# Mutational analysis of a minibinder against a Shewanella phosphatase

The target was a dual specificity protein phosphatase family protein from Shewanella, or possibly one domain of it. The binding site centred on a strand near its N-terminus and extended over the neighbouring loops and helices.

Target sequence: MTALENCFTVDDKLLRCAQPTAAGFQQLQRLGIKHVLNLRNYHSDAKPAQGSGLTLHKLAMDAGDISTTQLRQAVALIDSLDGPVLVHCWHGSDRTGAVVAAYRILKQGWSKQVAIDELLHGGYGFHSIYSNLVDTLERL

Starting minibinder, 73 residues: MLQVEIDPAEFSPRDARIIRLAVALSNAQHAGGLALARALGRAARNFRRTGYRKIGRFFRRLYREHYRKELAN

Here is the predicted structure of the unmutated complex.
């Protein structure tokens, strides 16, 4: 397992990836990332990120039951933070992809259709069982 | 490790920050070789698809240069 998997630059404020390893958090620090937003329910970054100097945030989300309120909260948090943010879940595909799509819509002015296309077909590993995310993004 | 020169006459400060971050990410994910070349190609495709066509072309050039260097070894 590499230290940072399924990891991509969204813009100058936001990176997205799968769950970083401890070495991955050290690499994020060296990249100049200041904040980590963890979307996982039952996993804490505190231990693996020990000594990295990163500021850790958590907004736990269930990929099968994400609300528009949760997506707006995630985007507002990302926007409020001073310095670049890494957002992740387990695979970096579904919950992470939904937050990135919301960020594209709310902050970058993308149409819902283009943002949803990036979620589904952008090569980030979207799982089709989470089609609820499309419905949520269309109501955003 | 891939080092890049970014011409300030061709890229805005914002676009240069994006390029530097994406290069650093590619280096962090891969030590070199074909894996790094594939990461540069993925970056080029992703930037092209997300409306950063000039940045996408920059990464395609890096991909080709890195791949050529690997073939010479």
């Amino acid at each position: 397992m590499t230290a940072l998997e399924n990891c991509f630059t969204v813009d100058d404020k936001l990176l997205r990836c799968a769950q970083p390893t401890a070495a991955g958090f050290q690499q994020l620090q060296r990249l100049g990332i200041k904040h980590v937003l963890n979307l996982r329910n039952y996993h804490s970054d505190a231990k693996p990120a020990q000594g990295s100097g990163l500021t850790l945030h958590k907004l736990a989300m269930d990929a099968g039951d994400i609300s528009t309120t949760q997506l707006r909260q995630a985007v507002a948090l990302i926007d409020s933070l001073d310095g670049p943010v890494l957002v992740h879940c387990w695979h970096g595909s579904d919950r992470t992809g939904a937050v990135v799509a919301a960020y594209r819509i709310l902050k970058q002015g993308w149409s819902k259709q283009v943002a949803i296309d990036e979620l589904l077909h952008g090569g980030y590993g979207f799982h089709s069982i989470y089609s609820n995310l499309v419905d949520t993004l269309e109501r955003l | 490790m891939l080092q890049v020169e970014i011409d300030p006459a061709e890229f805005s400060p914002r676009d240069a920050r994006i390029i530097r971050l994406a290069v650093a990410l590619s280096n962090a994910q891969h030590a070199g070789g074909l894996a790094l070349a594939r990461a540069l190609g993925r970056a080029a495709r992703n930037f092209r698809r997300t409306g950063y066509r000039k940045i996408g072309r920059f990464f395609r050039r890096l991909y080709r240069e890195h791949y050529r260097k690997e073939l010479a070894n």

All structures and effects described here were computed, and none was confirmed by experiment. Each variant was made from the best design up to that point, the incumbent, and compared with it. Mutations always refer to the binder.

In the starting model, Arg14 and Arg17 of binder helix 1 formed salt bridges with target Asp12. Further along that helix, Ile18 lay against target Asp11 and Asp12, Leu21 against target Thr9 and Leu15, and Leu25 against target Cys7 and Phe8. From binder helix 2, Asn46 and Phe47 met target Phe8 and Thr9, Arg49 hydrogen-bonded to the backbone of target His121, and Thr50 rested on target Arg104 and Trp110.

## The C-terminal end of binder helix 1

Mutation of Ala28 to Phe was predicted to be neutral. The alanine had only grazed target Gln27, whereas the ring lay against target Gln27, Arg30 and Leu31. This position evidently had room for a large side chain, but the extra contact brought no clear advantage, and the starting design remained the incumbent.

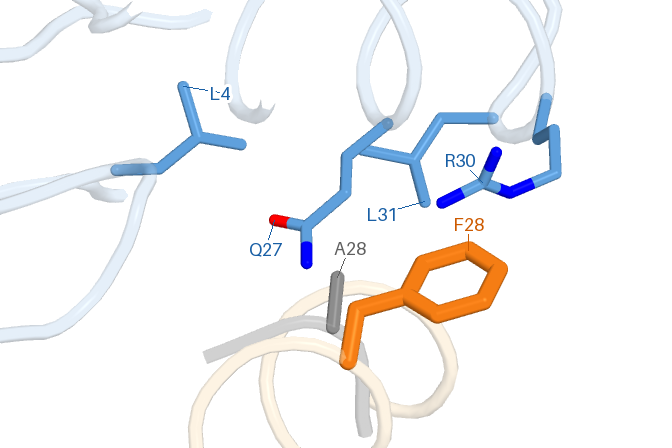
Ala28 to Phe is shown with the old side chain in gray, the new one in orange, and target residues including Gln27, Arg30 and Leu31 in blue. In every panel, a dashed line is a polar contact in that particular model; the text follows the consensus of the predictions, so the two can differ.

With Gln29 to Ile, predicted affinity fell. The glutamine had hydrogen-bonded to the backbone of target Leu4, and the variant could not be placed reliably on the target. Isoleucine has no polar side-chain group to offer an exposed backbone, which may explain the loss. Gln29 was retained.

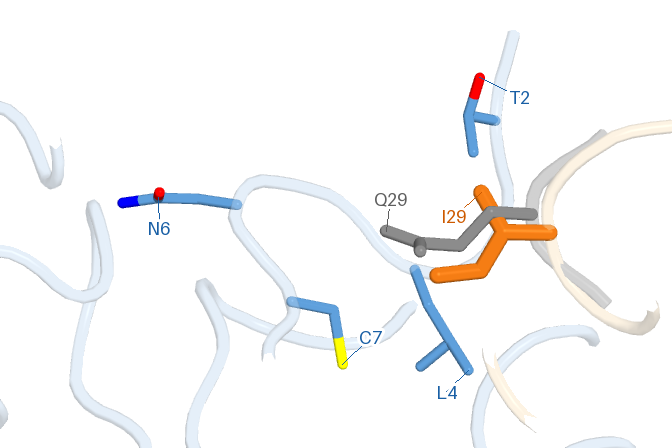
Gln29 to Ile is shown beside target Thr2, Leu4, Asn6 and Cys7.

## Binder helix 2 and its neighbours

The combination of Gln3 to Glu, Pro8 to Ser and Arg42 to Lys was predicted to be beneficial and became the incumbent. Binder loop positions 3 and 8 had no stable target contact before or after. In helix 2, Lys42 settled against target Phe8, whereas the arginine had lacked a consistent partner. The methylene chain of lysine can pack well on an aromatic ring, although the gain could not be assigned to any one mutation.

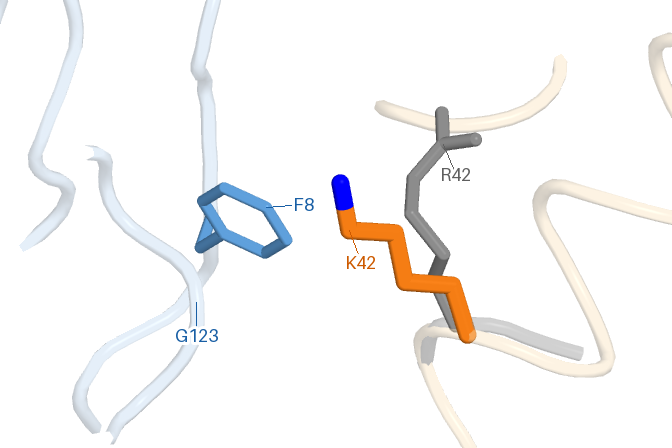
Arg42 to Lys is shown with target Phe8 and Gly123.

Ser8 to Pro, Lys42 to Arg and Tyr52 to Arg together lowered predicted affinity and were discarded. Restoring Arg42 removed the contact with target Phe8. Binder Tyr52, in a loop, had brushed target Val10, Asp11, Arg104 and Gln108, but its replacement only skimmed Asp11. Binder Ala28 and Gln29 also lost their hydrogen bonds to the target. These losses, or an added positive charge near target Arg104, could have contributed.

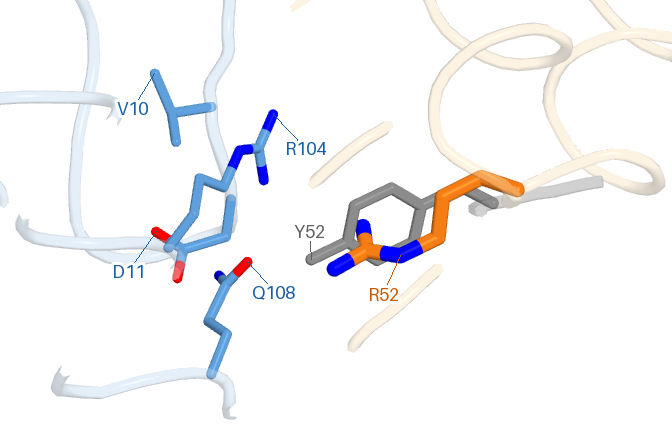
Tyr52 to Arg is shown among target Val10, Asp11, Arg104 and Gln108.

A variant carrying Ala24 to Tyr, Leu25 to Tyr and Asn46 to Phe was predicted to be strongly deleterious, and the incumbent stood. Binder Ala24 had sat just within reach of target Leu31, Leu25 had covered target Cys7 and Phe8, and Asn46 had hydrogen-bonded to target Tyr124. No dependable binding mode emerged. The aromatic rings probably crowded a close-fitting surface, and phenylalanine could not have preserved the side-chain hydrogen bond.

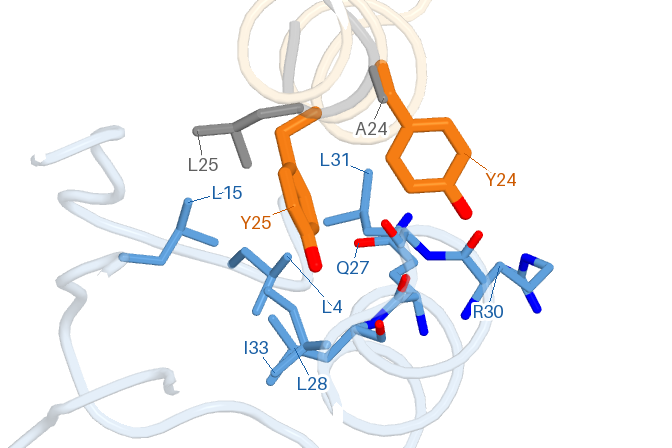
Leu25 to Tyr and Ala24 to Tyr are overlaid on the earlier design's pose, near target Leu4, Leu15, Gln27 and Leu31.

Predicted affinity rose with Arg60 to Glu, which was carried forward. Neither side chain at this helix 3 position made a lasting target contact. Elsewhere, binder Gln29 gained packing against target Cys7, and binder Phe47 engaged target Phe8 as binder Lys42 left it. The effect therefore appeared indirect. Reversing a charge may have eased repulsion within the arginine-rich binder, but the contacts did not establish a cause.

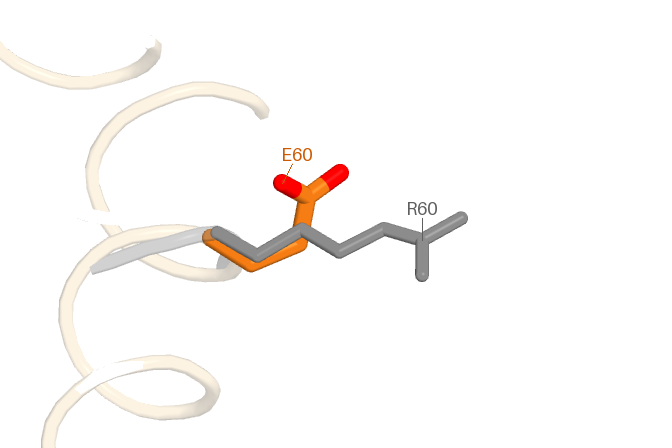
Arg60 to Glu is shown with no target residue near enough to draw.

## The target's acidic patch and adjoining strand

Combining Arg14 to Ala, Leu25 to Tyr and Ala43 to Val caused a large fall in predicted affinity, and none was kept. In the incumbent, Arg14 formed salt bridges with target Asp11 and Asp12, Leu25 lay on target Cys7 and Phe8, and Ala43 lightly touched that same ring. The variant had no well-defined position on the target. Crowding around target Phe8 was a plausible cause, although it could not be separated from the lost charge.

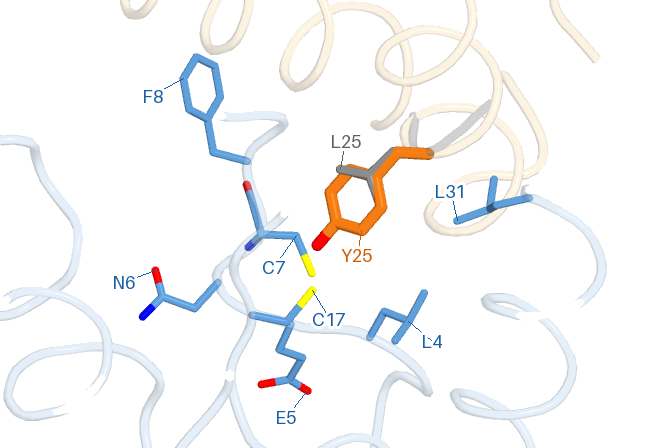
Leu25 to Tyr is superimposed on the earlier design's pose, beside target Leu4, Cys7, Phe8 and Leu31.

On its own, Arg14 to Thr was predicted to be harmless, though it did not displace the incumbent. Threonine gave up the salt bridges to target Asp11 and Asp12 but still packed against Asp12, while binder Gln29 exchanged its hydrogen bond to target Leu4 for packing. These salt bridges thus seemed dispensable, perhaps because exposed ion pairs compete with water and binder Arg17 already paired with target Asp12.

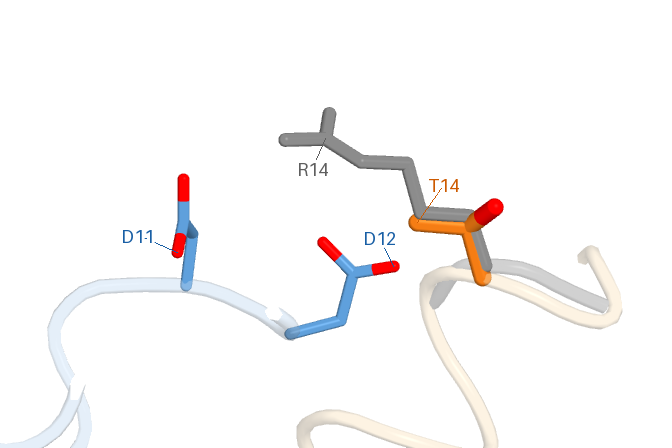
Arg14 to Thr is shown next to target Asp11 and Asp12.

Ile18 to Glu, Leu25 to Asn and Arg49 to His were jointly predicted to be very harmful and were dropped. The original residues had contacted, respectively, target Asp11 and Asp12, target Cys7 and Phe8, and the backbone of target His121. The new complex was too uncertain to interpret. Glutamate would probably be repelled by the aspartates, asparagine would suit a nonpolar patch poorly, and histidine might fall short of the backbone that arginine reached.

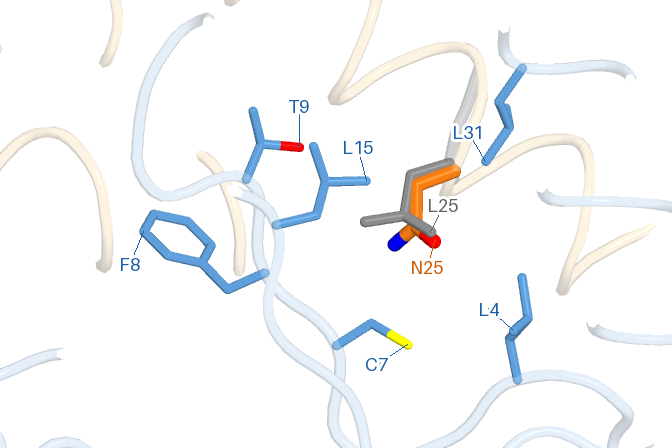
Leu25 to Asn is placed on the earlier design's pose, with target Cys7, Phe8, Leu15 and Leu31.

For Ala24 to Asp, Asn46 to Ile and Phe47 to Leu, predicted affinity fell steeply, leaving the incumbent unchanged. Binder Asn46 and Phe47 had both leaned on target Phe8, with the asparagine also bonded to target Tyr124. No credible bound arrangement was obtained. Possible causes included loss of that hydrogen bond, loss of aromatic packing, and a charge placed beside the hydrophobic target Leu31.

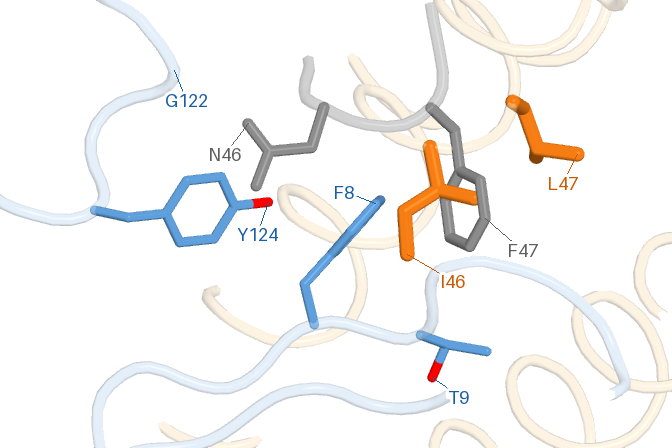
Asn46 to Ile and Phe47 to Leu are overlaid on the earlier design's pose, near target Phe8, Thr9, Gly122 and Tyr124.

The set of Arg14 to Phe, Arg17 to Glu and Ala22 to Val was predicted to be highly deleterious and was not adopted. Both arginines had paired with target Asp12, and the alanine had fitted against target Thr9. The variant's placement was unresolved. Because binder position 14 had tolerated threonine, likelier explanations were repulsion between binder Glu17 and target Asp12, or the extra bulk of valine, although the phenylalanine could not be excluded.

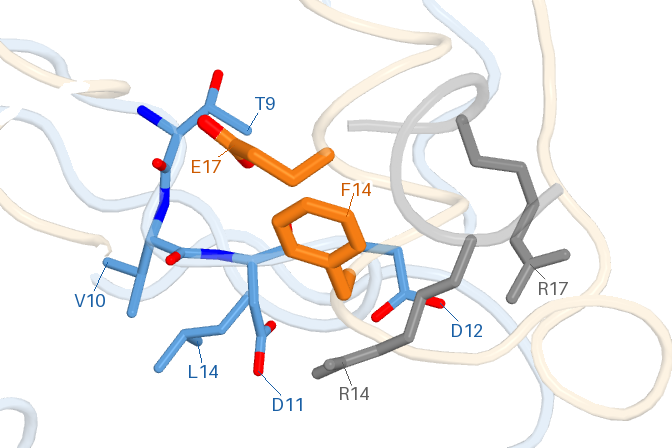
Arg14 to Phe and Arg17 to Glu are mapped onto the earlier design's pose, beside target Thr9, Asp11 and Asp12.

Predicted affinity declined with Leu21 to Met, Ala28 to Leu and Lys42 to Leu, so the incumbent was kept. Binder residue 21 shifted from target Asp12 to target Leu31. Binder residue 28 packed against target Gln27 and Leu31 but lost its backbone hydrogen bond to the former. Binder Leu42 reached target Phe8, where the lysine had only grazed target Gly123. Meanwhile, binder Gln29 and Phe47 lost their packing against target Cys7 and Phe8, respectively. The new hydrophobic contacts apparently did not compensate for those lost.

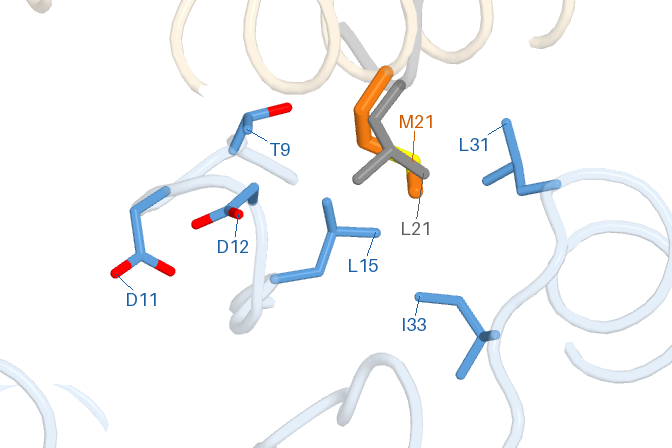
Leu21 to Met is shown among target Thr9, Asp12, Leu15, Leu31 and Ile33.

Introducing Arg17 to Asn, Ile18 to Arg and Tyr52 to Lys sharply reduced predicted affinity, and the variant was set aside. All three positions had faced target Asp11 or Asp12, and no trustworthy model of the new contacts emerged. Placing basic residues near this acidic patch was therefore not sufficient. Asparagine could not maintain the salt bridge to target Asp12, and arginine may have fitted poorly where the compact isoleucine had packed.

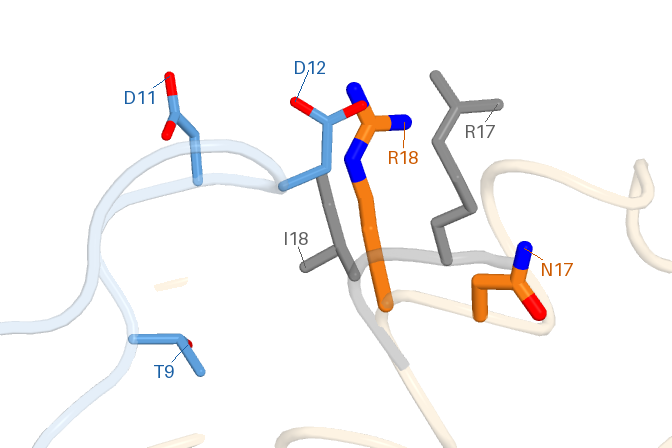
Ile18 to Arg and Arg17 to Asn are shown with target Thr9, Asp11 and Asp12.

Arg14 to Gln, Phe47 to Tyr and Arg49 to Trp were predicted to be severely harmful in combination and were not retained. Binder Gln14 touched target Asp12 without a salt bridge, and Tyr47 traded packing on target Phe8 for a hydrogen bond to target Thr9. Binder Trp49 lay against target Asp117 and Glu118 instead of bonding to the His121 backbone. Binder Asn46 also left target Phe8, although Leu21 and Lys42 gained target contacts. Given the neutral result for threonine at position 14, the helix 2 mutations were the likelier cause, possibly because a bulky indole suited an acidic surface less well than arginine.

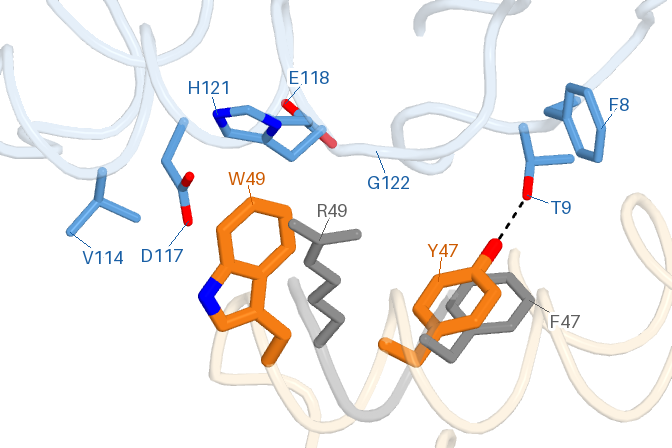
Arg49 to Trp and Phe47 to Tyr are shown with target Phe8, Thr9, Asp117, Glu118 and His121.

## The middle of binder helix 1 and the supporting helices

With Leu21 to Lys, Ala22 to Leu and Ala28 to Leu, predicted affinity fell far below that of the incumbent, which stayed in place. The original residues had contacted target Asp12, Thr9 and Gln27, respectively, and the variant could not be positioned with confidence. Binder position 28 had already accepted phenylalanine, so bulk there was a less likely explanation than a charge near target Leu15 and Leu31 or crowding against target Thr9.

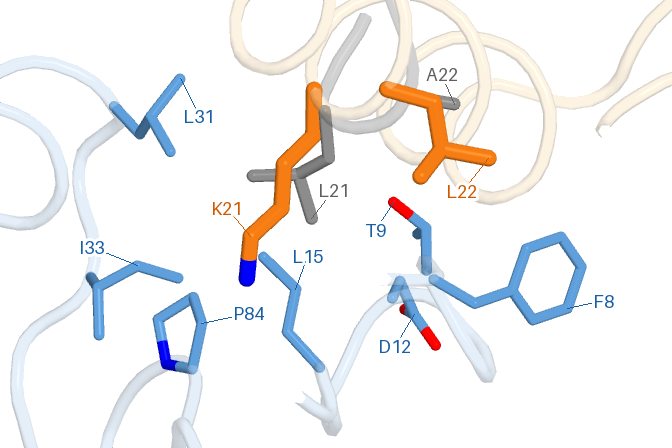
Leu21 to Lys and Ala22 to Leu are superimposed on the earlier design's pose, near target Thr9, Asp12, Leu15 and Leu31.

A variant carrying Leu36 to Met, Ala37 to Ser and Tyr67 to Arg was predicted to be strongly beneficial and became the incumbent. None of these positions, in helices 2 and 3, consistently touched the target before or after. Elsewhere, binder Leu21 gained contact with target Leu15, and binder Lys42 replaced Phe47 against target Phe8. Binder Gln29 moved its hydrogen bond from the backbone of target Leu4 to that of Cys7, against which it no longer packed. The helices may have settled differently, but these shifts did not clearly account for so large a gain.

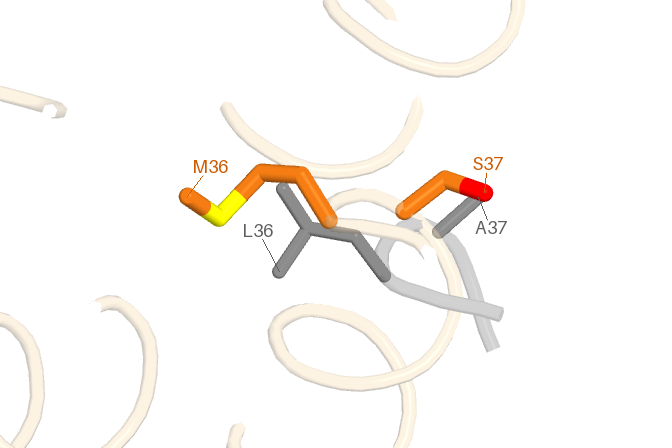
Leu36 to Met and Ala37 to Ser are shown with no target residue close enough to include.

Ile18 to Leu, Ala22 to Leu and Leu25 to Ile together produced a large drop in predicted affinity and were rejected. In the incumbent, Ile18 rested on target Asp11 and Asp12, Ala22 on target Thr9, and Leu25 on target Cys7, Phe8 and Leu31. No reliable complex was found even though every replacement was hydrophobic. Shape therefore seemed to matter, whether through added volume at position 22 or altered branching at positions 18 and 25.

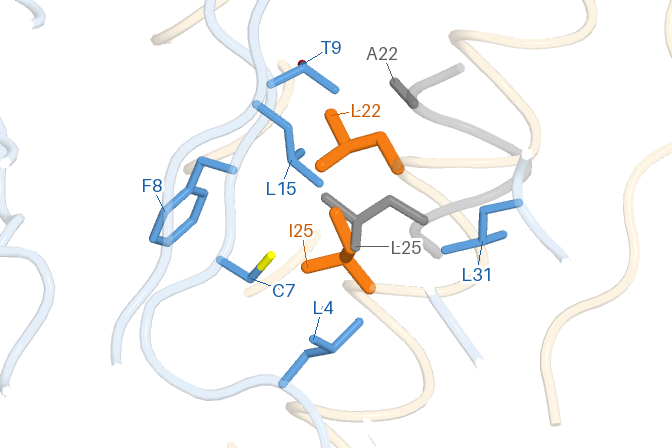
Leu25 to Ile and Ala22 to Leu are shown beside target Cys7, Phe8, Thr9 and Leu31.

## The complete interface

The best design carried Gln3 to Glu, Pro8 to Ser, Leu36 to Met, Ala37 to Ser, Arg42 to Lys, Arg60 to Glu and Tyr67 to Arg. Its predicted affinity was far above that of the starting design, and its interface was modelled with confidence. Of the mutated residues, only Lys42 made a stable target contact.

Final sequence: MLEVEIDSAEFSPRDARIIRLAVALSNAQHAGGLAMSRALGKAARNFRRTGYRKIGRFFERLYREHRRKELAN

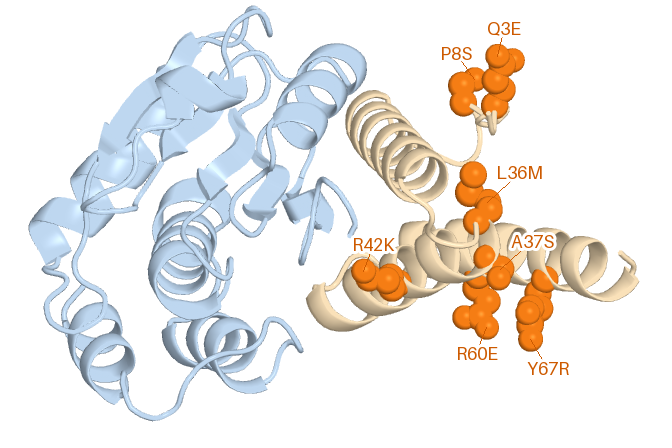
The final complex is shown with the target in pale blue, the binder in pale orange, and side chains that differ from the start as orange spheres.

Overall, the predictions favored a closely fitted nonpolar face on binder helix 1: Ile18 against target Asp11 and Asp12, Leu21 against target Thr9, Asp12 and Leu15, and Leu25 against target Cys7, Phe8 and Leu31. The small binder residues Ala22 and Ala24 completed this face. Around it, they favored a positive Arg17 opposite target Asp12, and hydrogen bonds from Gln29 and Arg49 to the target backbone and from Asn46 to target Thr9 and Tyr124. Binder Lys42 and the aromatic Phe47 covered target Phe8 and Thr9, while Thr50, never varied, met target Arg104 and Trp110. Most of these preferences were inferred from combined mutations, and only that for Gln29 was isolated.

The predictions disfavored variants that enlarged binder positions 22 or 24, reshaped Leu25, put acidic residues opposite target Asp11 and Asp12, or removed the hydrogen-bonding side chains. Thr14 and Phe28 were tolerated in the binder without benefit. Predicted gains came from preserving the central contacts while varying positions at the edge of the interface or away from it.